# Fitting a minibinder to the helices of an Hpt domain

A tyrosine stands among the small side chains and positive charges of this binding site, offering both a ring to lean on and a hydroxyl for hydrogen bonding. It belongs to our target, an Hpt domain-containing protein from a Myxococcales bacterium.

Target sequence: MYRQNPAIMRLRAAYWASLPRKLDSIEVHCLAARSTAESLIQAVREVGQVKGTAGTIGFPDVAEVMSRLEAALIAYSTGERSWTEIEEALATARITVTSPRSKRRS

Starting binder, 92 residues: MSEELLISREEFFDAVDELLDTFLLGIKDDPERWAAFRRFVREESGSRFEEKYEAALEEEEPTEEAVQRFLDFADELFYYAQQFLREQAARQ

A model of the two together, with the target as the first chain:
């Protein structure tokens, strides 16, 4: 973050624009995870991918909500938490990826 | 806005190169670690990561589609780089 590269800023904007689609895919796998372990594994994987990239490319709030969703999925897989916690985490993630957090200064 | 998507071809490739270096977390700097990482990703994903990496570097034009393909690849690359380093540390 010590020098703003215009191309990096464009890539950040494009990544932000892709987040609703990525969340749609995550949600599909989360819903299917109630029926198949394969879908649960895929959901955890996709959430982890977005968590890492979002945190690195400059969206720490997205990384935080993905971290919570990841934790909810893992706890669900062990029987520790219910599906309701995943639904709440998905709703929070949707709000986060649709909220214009950086618009005030840019 | 039509101008918000316009960056020079050169600027785009410089940004791609910077992000790939960042996402690789220094793994590519050591040839033995790079080779081990490629094996790790192949075992985990069942796909040729090297082919995807080279394809991402060969994009000629920063169309919206090309940018999204690169960003999808970067998600995967960074995830595997973190997993690889975690497993390397755990073996110590």
């Amino acid at each position: 973050m010590y020098r703003q590269n215009p191309a990096i800023m464009r890539l950040r904007a494009a990544y932000w624009a892709s987040l609703p689609r990525k969340l749609d895919s995550i949600e599909v796998h989360c819903l299917a995870a109630r029926s198949t372990a394969e879908s649960l594994i895929q959901a955890v994987r996709e959430v982890g991918q977005v968590k890492g990239t979002a945190g690195t490319i400059g969206f720490p709030d997205v990384a935080e909500v993905m971290s919570r969703l990841e934790a909810a999925l893992i706890a669900y897989s062990t029987g520790e938490r219910s599906w309701t916690e995943i639904e709440e985490a998905l709703a929070t993630a949707r709000i986060t990826v649709t909220s214009p957090r950086s618009k005030r200064r840019s | 806005m039509s101008e918000e998507l316009l960056i020079s071809r050169e600027e785009f490739f410089d940004a791609v190169d910077e992000l790939l270096d960042t996402f690789l977390l220094g793994i590519k700097d050591d040839p033995e670690r790079w080779a081990a990482f490629r094996r790790f990703v192949r075992e985990e994903s069942g796909s040729r990561f090297e082919e995807k990496y080279e394809a991402a570097l060969e994009e000629e034009e920063p169309t919206e589609e090309a940018v999204q393909r690169f960003l999808d690849f970067a998600d995967e690359l960074f995830y595997y780089a973190q997993q690889f380093l975690r497993e390397q540390a755990a073996r110590q």

All structures and outcomes here are computational predictions, not measurements. The binder's fourth helix meets that tyrosine, target Y15, while its first helix lies against target A7, I8 and L11. Replacements are always in the binder, and each mutant is built from and compared with the best design so far.

## Nonpolar contacts around target L11 and T53

With I7V, L19M and F78W, the binder is predicted to hold the target more loosely. Originally, I7 rests on target A7 and R10, L19 on target I8 and L11, and F78 on target G52, T53 and T56. The replacements stay hydrophobic but change shape, and no reliable pose emerges to show which matters.

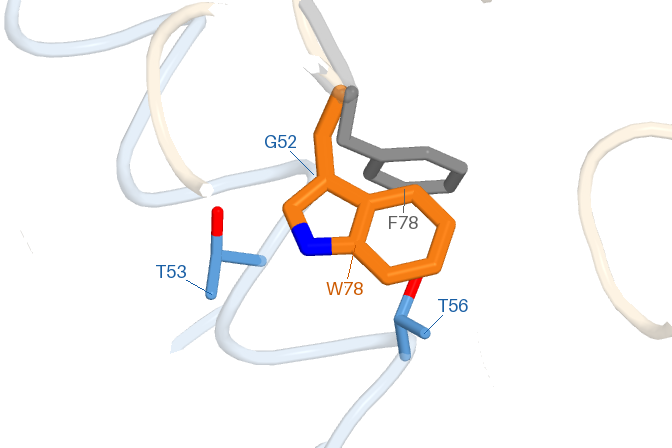
F78W beside target G52, T53 and T56, with the old side chain gray, the new one orange and target residues blue. Here and below, any dashes link polar atoms that lie close in one sampled model; only those that persist from model to model count as bonds in the text.

The L6A, F12S, Y80G mutant's computed affinity is far lower. F12 had covered target L11, while L6 and Y80 only grazed target R10 and R45. The mutant cannot be placed with confidence; lost nonpolar bulk or a helix-weakening glycine could be responsible.

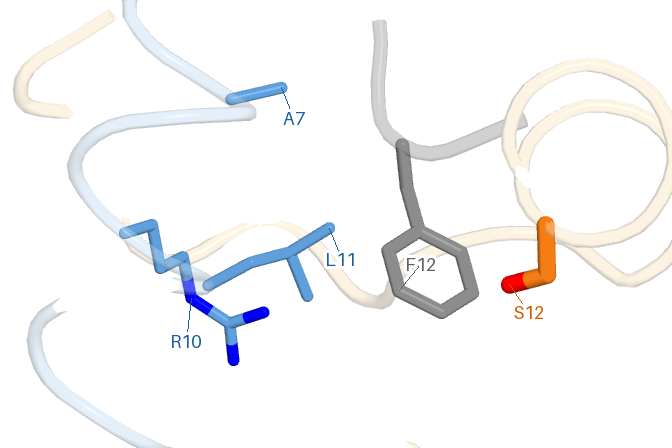
F12S, laid onto the earlier pose, near target A7, R10 and L11.

Modeling suggests that the binder gains affinity with K28A and A74L, and both are carried forward. The contacts do not explain why. Binder position 28 has no lasting partner, position 74 only brushes target T53 with either side chain, and binder F12 loses its contact with target L11.

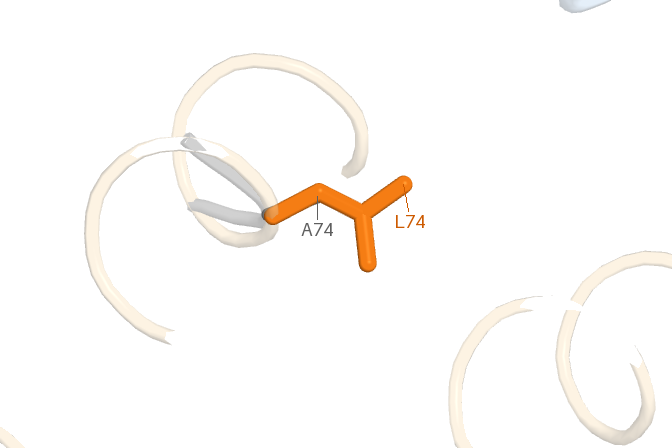
A74L, with no target residue near enough to be drawn.

## The polar edges of the site

E11K, L71I and E76N together give much looser predicted binding. L71 had nestled against target A14 and Y15, whereas both glutamates made only glancing contacts. No dependable pose remains. Isoleucine's branching may fit poorly, and losing negative charge may be costly beside the target's arginines.

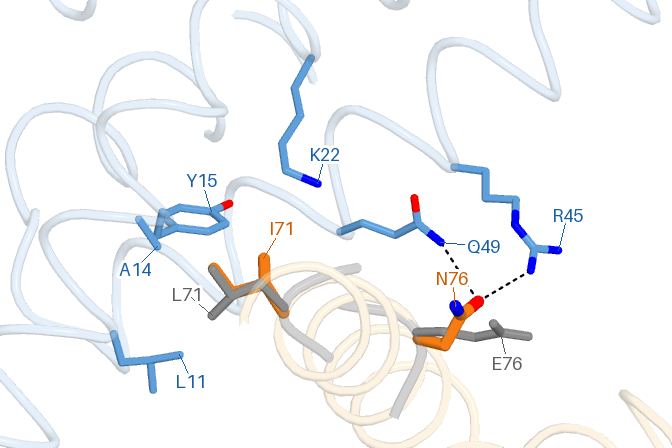
L71I and E76N among target L11, A14, Y15, K22, R45 and Q49.

For L5A, Q68E and Q82I, the expected affinity is far higher, and all three join the best design so far. Binder E68 turns a hydrogen bond with target R21 into a salt bridge. The smaller A5 fits against target A13 as well as A14. I82 settles onto target G52, which glutamine only skimmed; glycine leaves room for a nonpolar neighbor. Binder E11 also gains a salt bridge to target R10, though binder D72 loses its own to R21. No single replacement can take the credit.

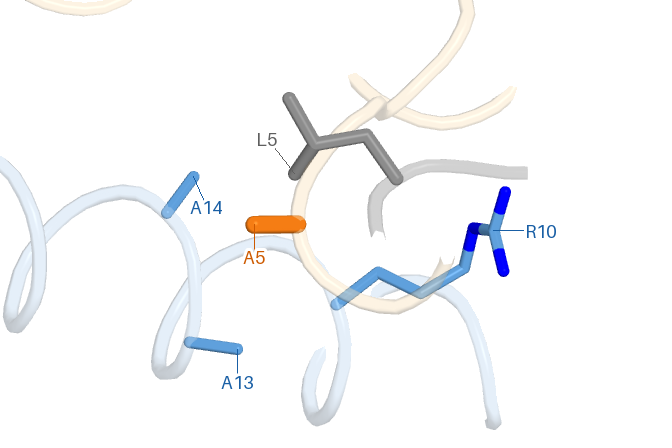
L5A beside target R10, A13 and A14.

Modeling suggests a large loss of affinity with L6K, E18R and Y79F. L6's backbone had hydrogen-bonded to target R10, E18 to target N5, and Y79 had lain across target R45, G48 and Q49. The new arrangement is uncertain, but added positive charge plausibly suits this basic site poorly.

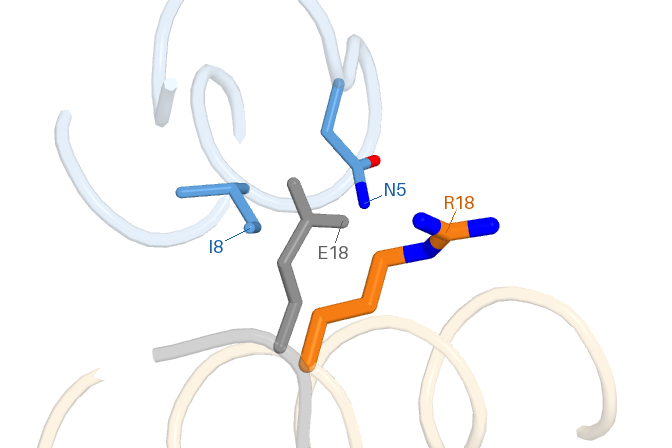
E18R beside target N5 and I8.

## The fourth helix and the N-terminal loop

With E76F and F78S, the binder is predicted to bind far more loosely. F76 gives up glutamate's salt bridge to target R45 and hydrogen bond to Q49. S78 hydrogen-bonds to target T53 and touches G52, but no longer covers T56. The binder shifts and its N-terminal loop leaves target A13 and A14, so new hydrogen bonds need not mean a better interface.

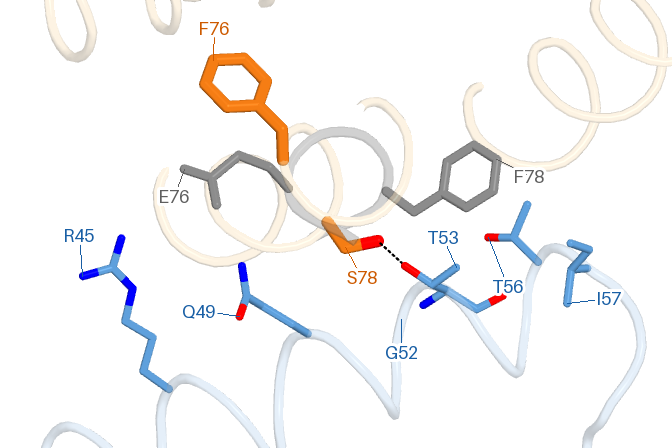
F78S and E76F near target R45, Q49, G52, T53 and T56.

The computed affinity of the A5L, A28K, L57A mutant is much lower. The restored leucine merely grazes target R10, where alanine had sat against target A13 and A14, and neighboring loop contacts disappear. This suggests that binder position 5 prefers something small, although positions 28 and 57, neither in steady contact, could act through the fold.

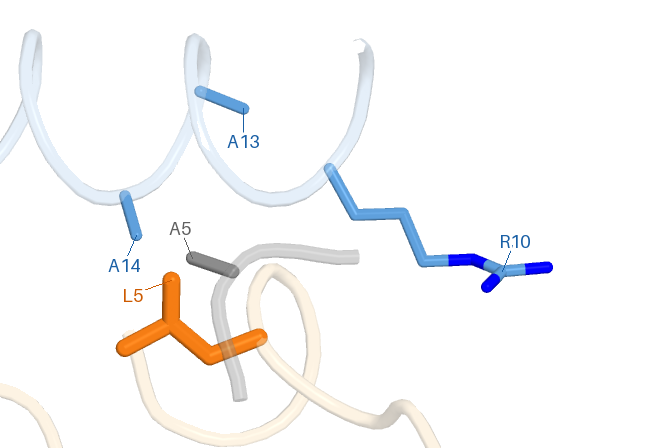
A5L beside target R10, A13 and A14.

Modeling suggests that E68W, L74W and E76Q cost a great deal of affinity. They remove the charges that paired with target R21 and R45, and put a bulky ring where L74 by now fits against target L11 and T53. With no trustworthy pose, crowding remains a guess.

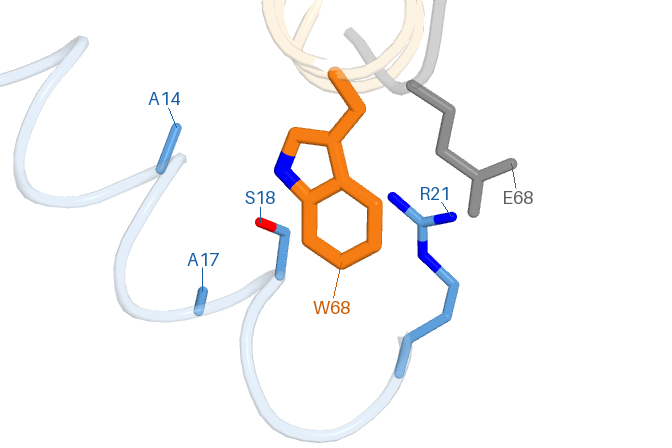
E68W near target A14, A17, S18 and R21.

A5L, L6M and Y79W make predicted binding far looser. Binder A5 and Y79 had faced small residues, target A13 and A14 for one and G48 for the other. Larger side chains may hold these surfaces apart, though the modeled complex is too uncertain to confirm it.

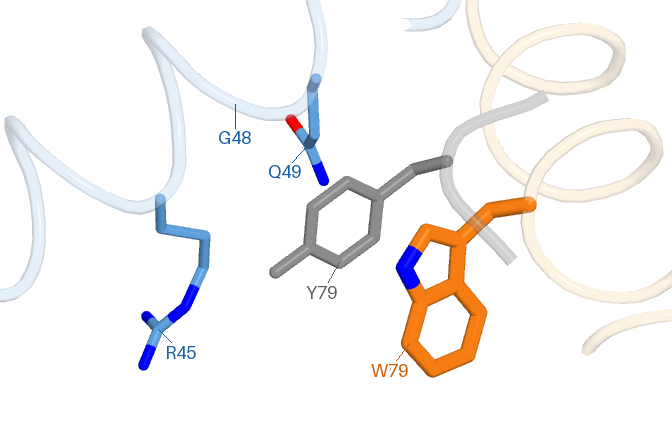
Y79W beside target R45, G48 and Q49.

For L6Y with F78N, the expected affinity is far lower. Y6 loses the backbone hydrogen bond to target R10. N78, like serine earlier, hydrogen-bonds to target T53 but leaves T56, and again the binder shifts away from target A13 and A14. The repetition suggests that the phenyl ring helps seat the binder, although neither mutant isolates it.

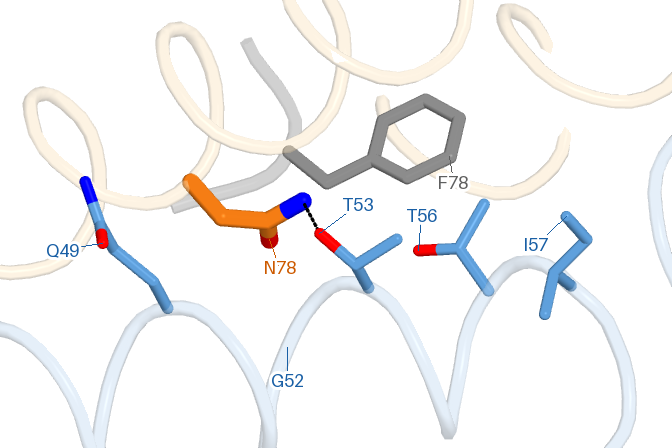
F78N near target Q49, G52, T53, T56 and I57.

## Hydrogen bonds to target N5 and Y15

Modeling suggests a steep fall in affinity with E18Q and Y79D. E18 had touched target N5 and I8, and glutamine could in principle keep its hydrogen bond. Aspartate, however, cannot supply tyrosine's broad face against target G48 and Q49. No convincing pose is available to separate the effects.

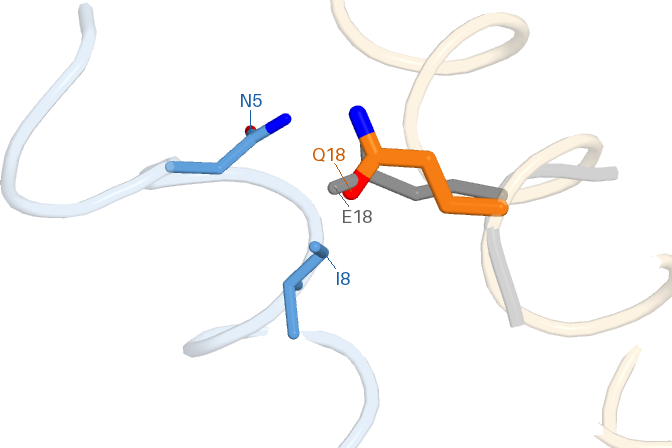
E18Q beside target N5 and I8.

With E18A, F23P and I27L, the binder is predicted to grip far more loosely. Alanine cannot keep the side-chain bond to target N5, and proline removes a ring from target T56 while possibly distorting the binder's first helix. Binder I27 had no regular partner. The mutant's placement is unresolved.

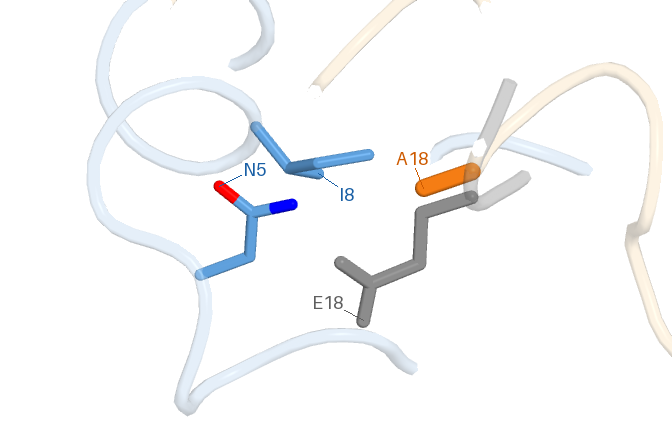
E18A beside target N5 and I8.

The E4W, A5Y, D75A mutant has much lower computed affinity. D75 had hydrogen-bonded to target Y15 and T53 and formed a salt bridge with target K22, none of which alanine can do. Two large rings also arrive where the loop met target A13. Either change might explain the lack of a settled pose.

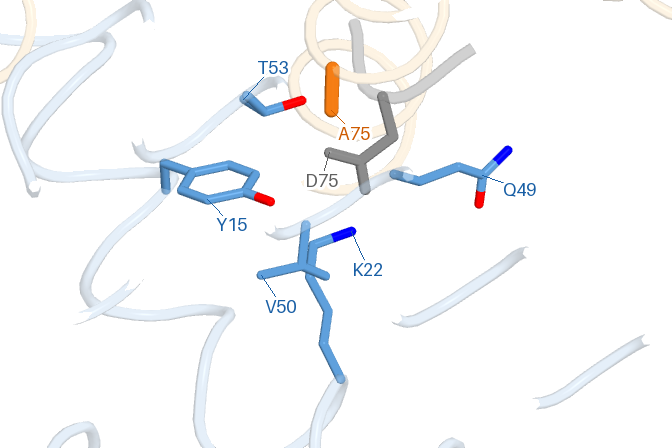
D75A, laid onto the earlier pose, near target Y15, K22, Q49 and T53.

Modeling suggests that affinity drops sharply with R48D and D75Y. Replacing R48 should ease repulsion from target R45, yet no credible pose results. Tyrosine probably cannot reproduce aspartate's compact, charged network with target Y15, K22 and T53.

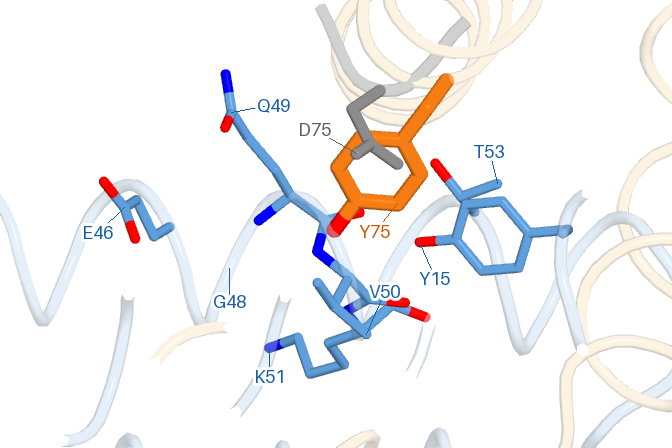
D75Y, laid onto the earlier pose, near target Y15, G48, Q49 and T53.

## Around target T56 and A7

E3Q with F78Y gives much weaker predicted binding. E3 had reached target R10 through its backbone, which glutamine shares. Tyrosine's extra hydroxyl may be awkward where F78 lay on target T53 and T56, but there is no firm pose to check.

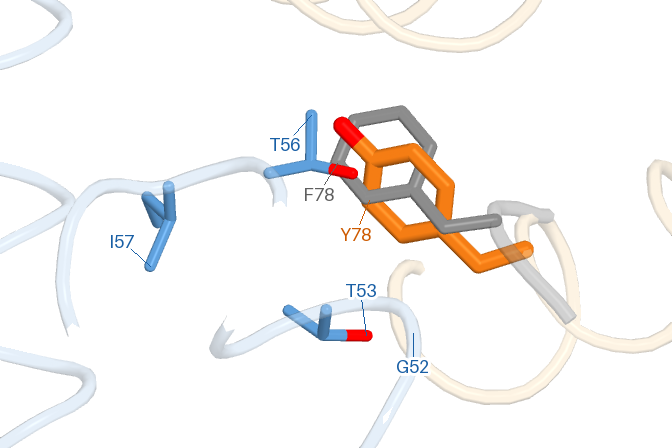
F78Y beside target G52, T53, T56 and I57.

For D14E, L24F and F70Y, the expected affinity is higher, and all three are kept. None of the old side chains touched the target consistently. Now the longer E14 reaches target A7 and F24 joins the rings around target T56, while binder Y70 still has no steady partner. A close approach between binder R86 and target K51, both positive, also disappears. The gain may come from this wider footprint.

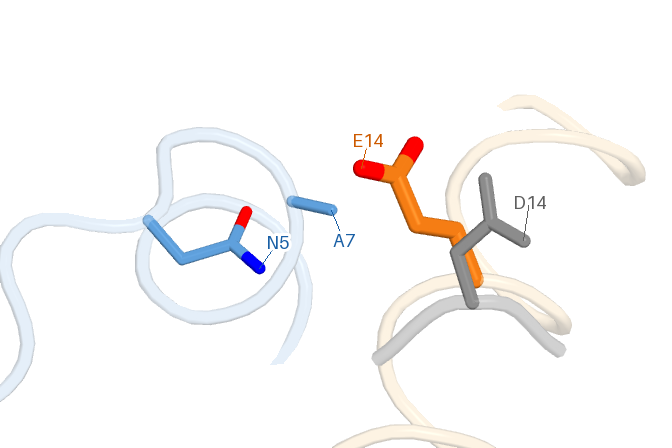
D14E beside target N5 and A7.

## What this target wants

The best design overall carries L5A, D14E, L24F, K28A, Q68E, F70Y, A74L and Q82I, and is predicted to bind far better than the start.

Final sequence: MSEEALISREEFFEAVDELLDTFFLGIADDPERWAAFRRFVREESGSRFEEKYEAALEEEEPTEEAVERYLDFLDELFYYAIQFLREQAARQ

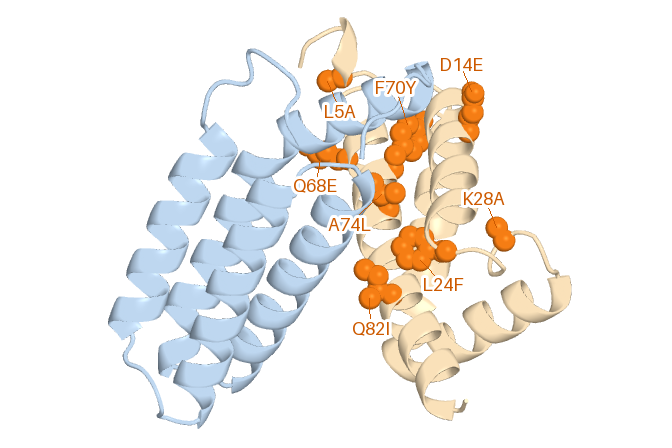
The final complex, with the target pale blue, the binder pale orange and side chains that differ from the start as orange spheres.

Because replacements came in groups, preferences at single positions are inferences. The predictions favor acidic binder residues facing the target's basic and polar groups: D75 at Y15, K22 and T53, E68 at R21, E11 at R10, E18 at N5, and E76 at Q49.

They also favor closely fitted nonpolar surfaces. Binder F23, F24 and F78 gather around target T56, binder L71 and L74 cover target Y15 and L11, and binder Y79 and I82 lie over target G48 and G52. A small residue at binder position 5 suits target A13 and A14.

The predictions argue against trading those acids for neutral or positive side chains, enlarging binder position 5, putting proline in the first helix, or exchanging the rings of binder F78 and Y79, even for close aromatic relatives.